The target is 8-oxo-dGTP diphosphatase from Deferribacterales.

Target sequence (residues cited without a prefix): MTDVAAAVIFKDNKVFLARRGAAQRLGGFWEFPGGKIEQGESGAEAIIREIKEELGINVQVGGLIGQCVHHYDTWSIRLIVYECDWISGRLVPRVHDDTAWVGADELASYSLAPADVHFVEPVRAIMLSRA

Starting antibody Fv (heavy chain H: and light chain L:, each numbered sequentially): VH: EVQLQESGPSLVKPSQTLSLTCSVTGDSIFDAIWSWIRKFPGNKLEYMGYIFEENFPNYHPSLKSRISITRDTSKNQYYLQLNSVTTEDTATYYCARIFDAYWGQGTSVTVSS VL: DIVLTQSPATLSVTPGDSVSLSCRASQSVSKSLHWYQQKSHESPRLLIKYKNKPDSGIPSRFSGSGSGTDFTLSINSVETEDFGMYFCQQDRILPYTFGGGTKLEIK

All structures, and all judgments of whether a mutation strengthens, weakens or preserves binding, are computed rather than measured.

Design 1 introduces L:R92K into the starting Fv, which serves as the current lead. In CDR-L3, L:R92 lies against W30, forms a salt bridge with D98 and hydrogen-bonds to the T99 backbone. The design ranks worse. Lysine gives up these contacts and rests on Y110, suggesting that the site needs the reach and hydrogen-bonding geometry of arginine as well as its charge.

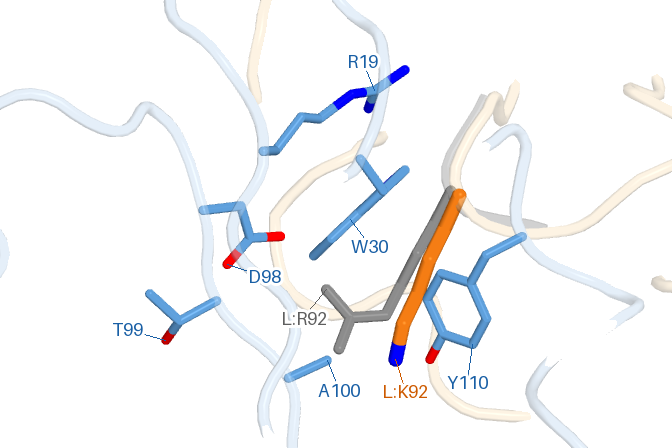
L:R92K near W30, D98, T99 and Y110, with the old side chain in gray, the new one in orange and target residues in blue. Here and below, any dashes link polar atoms that lie close in one sampled model; only those that persist from model to model count as bonds in the text.

Design 2 carries L:I93T, at the adjacent position, where isoleucine contacts S109 and Y110. The ranking is essentially unchanged, and the mutation is not kept. Threonine touches the same residues, so a smaller, more polar β-branched side chain appears adequate.

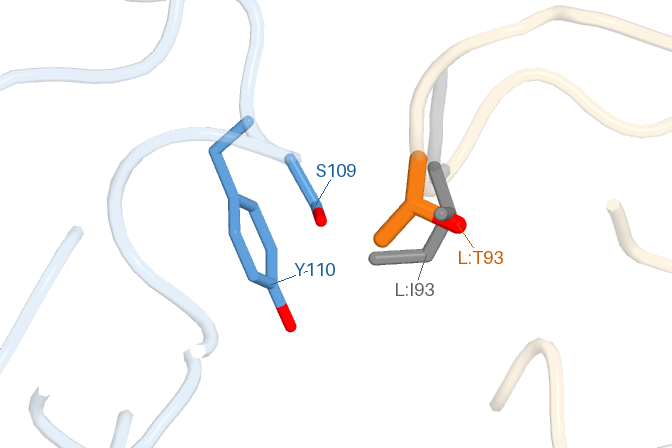
L:I93T beside S109 and Y110.

Design 3 combines H:D31V and H:I33T in CDR-H1. H:D31 hydrogen-bonds to T74 and, through backbone groups, to D73, despite their like charges, while H:I33 rests on F29. The calculation strongly disfavors the pair. Valine has no stable target contact, whereas threonine still meets F29, now joined by H:Y50 and H:F99. The lost hydrogen bonds are a plausible cause, although this design does not separate the mutations.

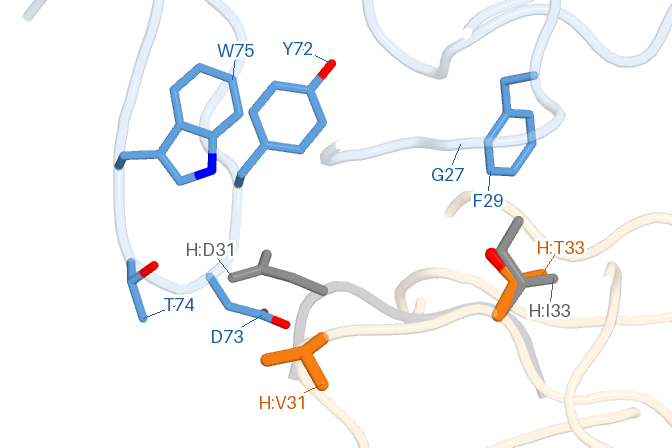
H:D31V and H:I33T with F29, D73 and T74.

Design 4 makes L:L94G in CDR-L3. The leucine sits against S109 and S111, and its backbone hydrogen-bonds to that of S109. This design ranks far worse than the current lead. The backbone bond survives and L:Y96 gains a hydrogen bond to S111, but this apparently cannot replace the side-chain packing. Glycine may also loosen the loop.

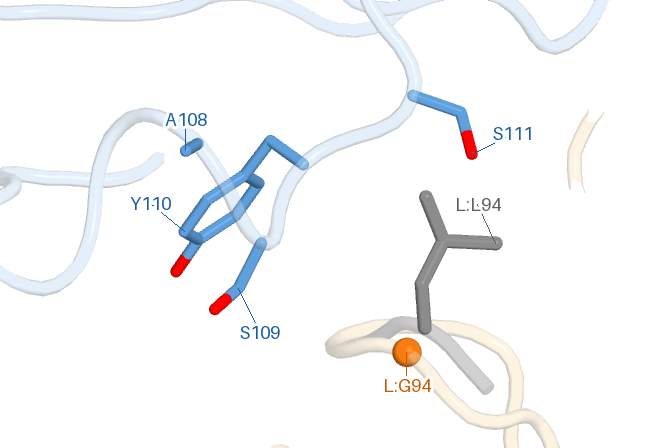
L:L94G next to S109 and S111.

Design 5 applies L:I93F to the isoleucine that touches S109 and Y110. It is disfavored by the calculation. Phenylalanine contacts only Y110, L:R92 loses W30 and T99, and L:S30 loses its hydrogen bond to D98. The bulky ring probably displaces its neighbors.

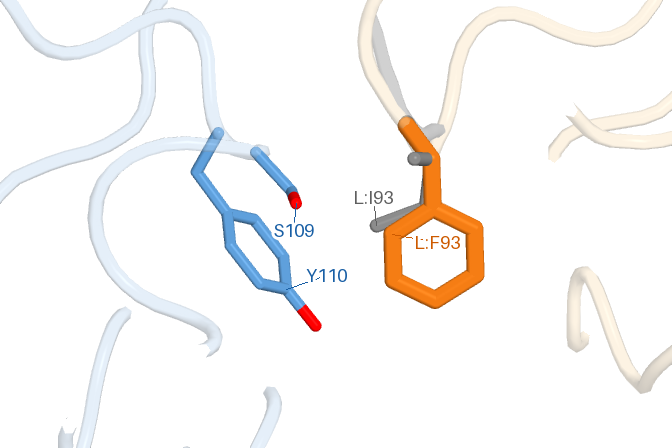
L:I93F with S109 and Y110.

Design 6 tests H:E53S in CDR-H2, where the glutamate hydrogen-bonds to target H70. It ranks level with the current lead and is not carried forward. Serine makes no persistent contact, while H:D31 gains a hydrogen bond to the T74 backbone. The glutamate's bond therefore seems either minor or readily offset.

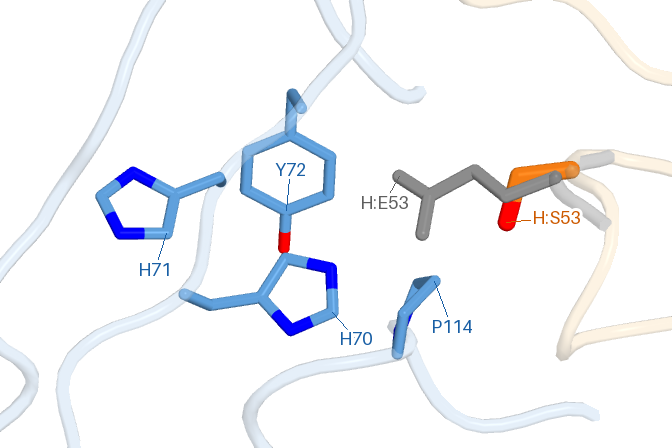
H:E53S near target H70, Y72 and P114.

Design 7 pairs L:I93Y with L:L94Q, replacing residues that together cover S109, Y110 and S111. It ranks far worse. Glutamine retains the S109 backbone bond, touches S111 and adds hydrogen bonds to S111 and the Y110 backbone, while tyrosine contacts only Y110. Neither packs against S109, and L:R92 and L:S30 suffer the same losses as with L:I93F. Both mutations may contribute, and the new polar contacts evidently do not compensate.

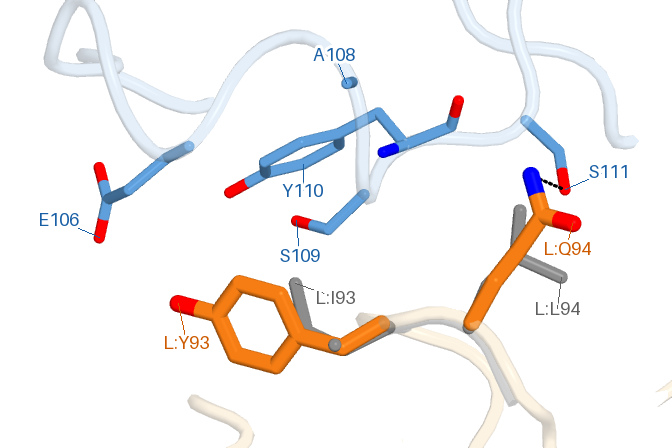
L:I93Y and L:L94Q along S109, Y110 and S111.

In design 8, L:L94W replaces the leucine lying against S109 and S111. The calculation disfavors it. Tryptophan preserves only the backbone bond to S109; L:Y96 gains a bond to S111, and L:S30 releases D98. Since a larger hydrophobic group fails to reproduce leucine's packing, shape is probably what matters.

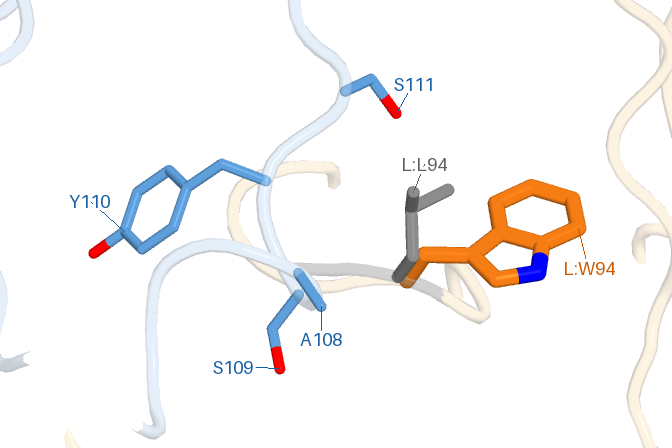
L:L94W beside S109 and S111.

Design 9 introduces H:F56Q in CDR-H2, whose ring contacts target H70, P114 and V117. The result is neutral, and the current lead stands. Glutamine stays against P114 and hydrogen-bonds to its backbone, which may balance the lost nonpolar contact.

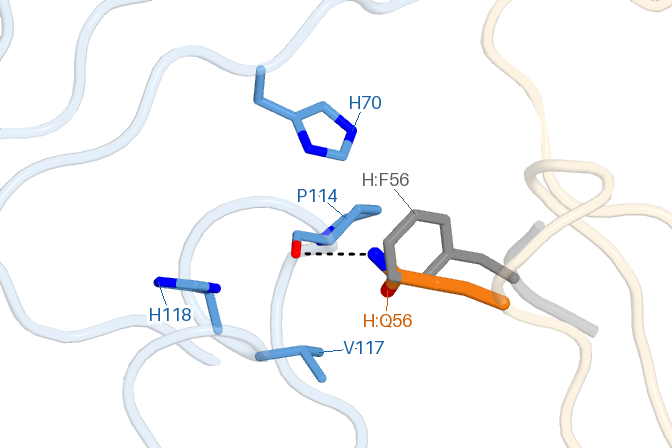
H:F56Q with target H70, P114 and V117.

Design 10 makes L:L94Y, at the leucine that covers S109 and S111. It is strongly disfavored. The S109 backbone bond persists and L:Y96 bonds to S111, but tyrosine packs against neither serine. Glycine, glutamine, tryptophan and tyrosine all lose the packing on S109, a likely shared cost, though the contacts do not explain why tryptophan fares less badly.

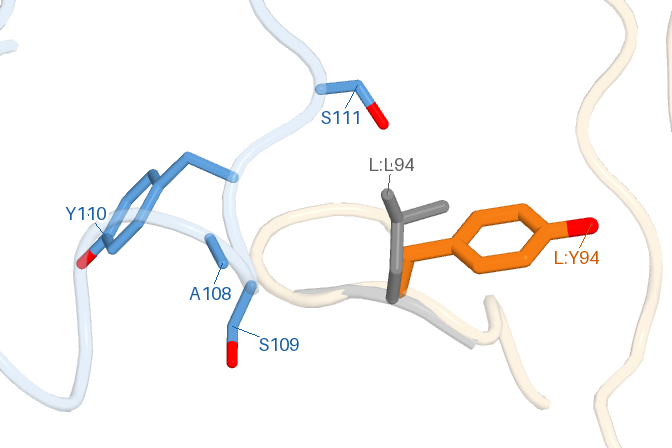
L:L94Y near S109 and S111.

Design 11 carries H:D31F, replacing the aspartate that hydrogen-bonds to D73 and T74. It ranks far worse. The ring lies against Y72 and D73 without those bonds. In addition, framework residue H:R71 loses its salt bridge to D73, H:F30 leaves T74, and H:F52 leaves F29. Consistent with design 3, the aspartate appears to hold CDR-H1 in register with this target loop.

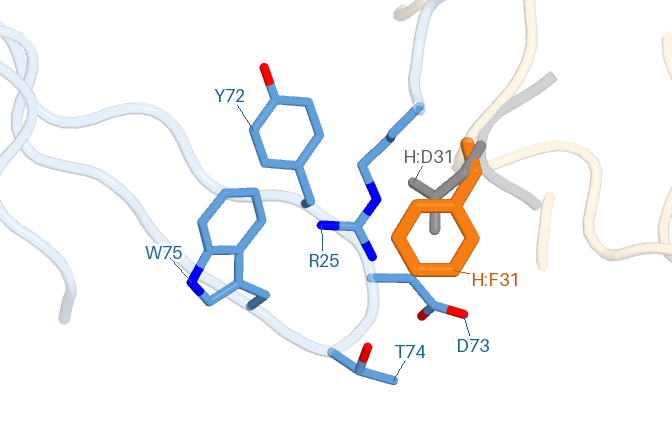
H:D31F alongside Y72, D73 and T74.

Design 12 combines H:I33M in CDR-H1 with H:F99T in CDR-H3, where the original residues touch F29 and G28, respectively. It ranks better and becomes the current lead, so both mutations are carried forward. Methionine maintains the F29 contact, threonine only grazes A22 and G27, and H:D31 gains a hydrogen bond to the T74 backbone. A flexible side chain on F29 and less bulk near G28 may let the heavy chain settle more comfortably, but neither mutation can be credited alone.

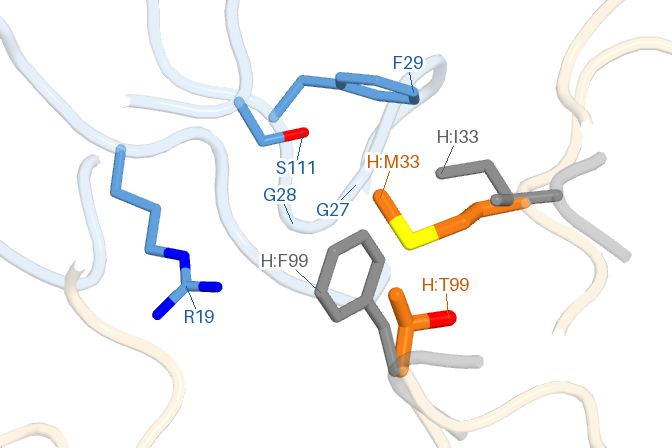
H:I33M and H:F99T around G27, G28 and F29.

Design 13 adds H:F52N and H:F56M in CDR-H2. H:F52 sits among L26, F29, Y72 and P114, and H:F56 meets target H70, P114 and V117. The combination ranks far worse than the current lead. Asparagine retains F29 and P114, and methionine retains P114 and V117. H:D31 shifts toward R25 and L26, losing its hydrogen bonds to D73, and H:F30 leaves T74. That disruption, or a polar amide in nonpolar surroundings, could explain the result, although the mutations are not tested separately.

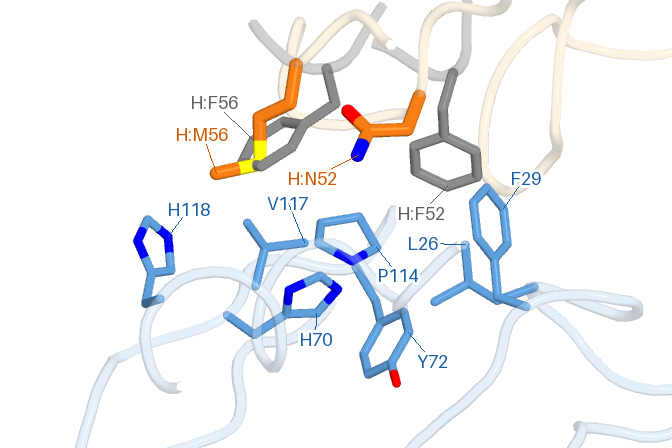
H:F52N and H:F56M among L26, F29, Y72, P114 and V117.

Design 14 tests H:F30L, at a CDR-H1 residue resting on D73 and T74. The calculation shows no clear preference, and phenylalanine stays. Leucine reaches the same residues, suggesting that an aromatic ring is not required.

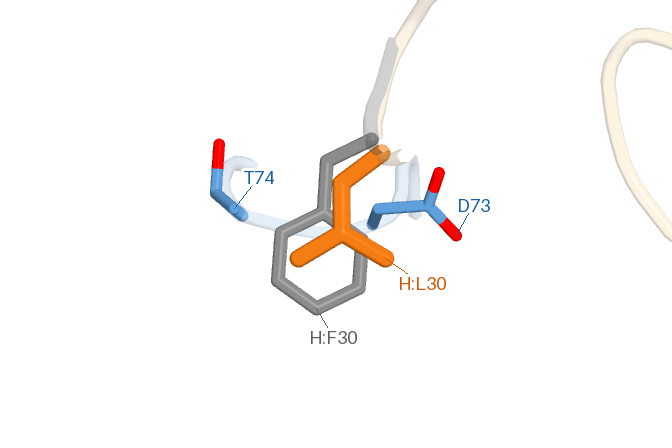
H:F30L next to D73 and T74.

Design 15 makes L:K31R in CDR-L1, where lysine hydrogen-bonds to the D97 backbone and lies against D98. It ranks about the same and is not retained. Arginine reproduces these interactions, so either long, basic side chain seems to suit this acidic patch.

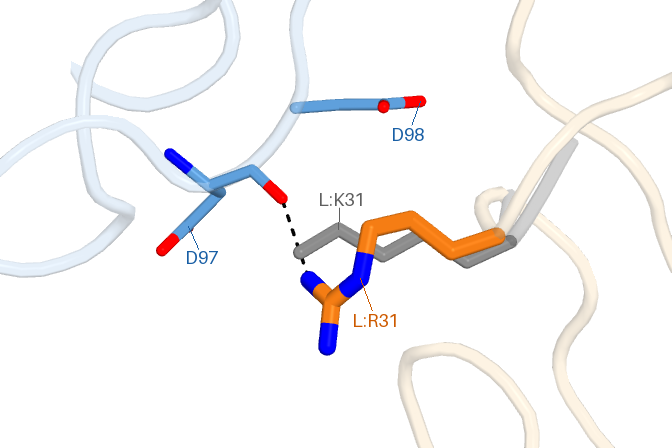
L:K31R beside D97 and D98.

Design 16 introduces H:F52V, replacing the ring that contacts L26, F29, Y72 and P114. It is favored by the calculation and becomes the current lead. Valine keeps F29 and P114, while H:D31 now reaches L26 and Y72, and H:E53 also meets Y72. H:D31 gives up its hydrogen bonds to T74 but keeps those to D73. The smaller side chain probably lets its neighbors approach the target. Size alone may not suffice: asparagine touches the same residues in design 13, so valine's nonpolar character plausibly matters, although H:F56M confounds that comparison.

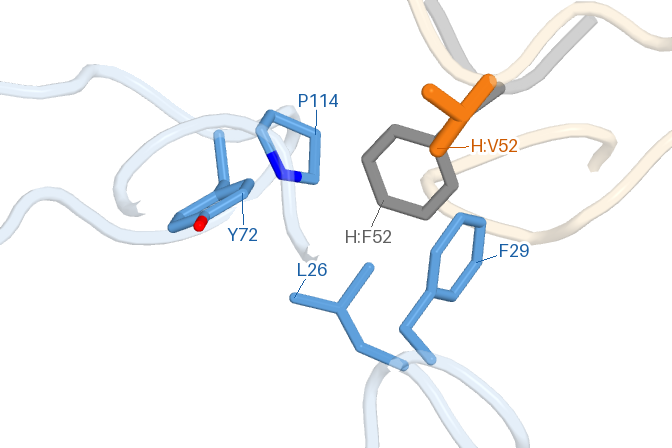
H:F52V with L26, F29, Y72 and P114.

Design 16 is the best overall. It carries H:I33M, H:F52V and H:F99T, ranks better than the starting Fv, and has a confidently predicted interface.

Final sequence: VH: EVQLQESGPSLVKPSQTLSLTCSVTGDSIFDAMWSWIRKFPGNKLEYMGYIVEENFPNYHPSLKSRISITRDTSKNQYYLQLNSVTTEDTATYYCARITDAYWGQGTSVTVSS VL: DIVLTQSPATLSVTPGDSVSLSCRASQSVSKSLHWYQQKSHESPRLLIKYKNKPDSGIPSRFSGSGSGTDFTLSINSVETEDFGMYFCQQDRILPYTFGGGTKLEIK

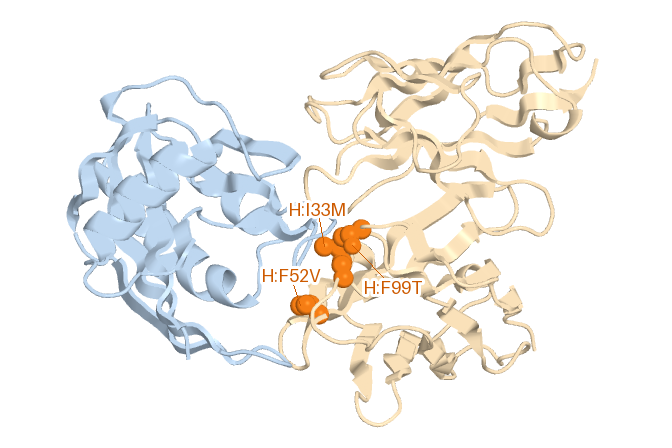
The final complex, with the target in pale blue, the binder in pale orange and the side chains from H:I33M, H:F52V and H:F99T as orange spheres.

Against this target, the predictions favor preserving CDR-L3: arginine at L:92 for D98 and T99, a β-branched residue at L:93, and leucine at L:94 against S109 and S111. They also favor aspartate at H:31, hydrogen-bonded to D73. The modelled salt bridges from L:D91 to R19 and from H:R71 to D73 persist in the best design, though neither binder residue is mutated. Around G28, F29 and P114, the preference is for a small nonpolar side chain at H:52, with methionine at H:33 and threonine at H:99 taken as a pair. H:30, H:53, H:56 and L:31 each tolerate the single replacement tried. The predictions argue against lysine at L:92, aromatic rings at H:31, L:93 or L:94, glycine at L:94, and combinations that break the hydrogen bonds to D73 or trade the packing on S109 for new polar contacts.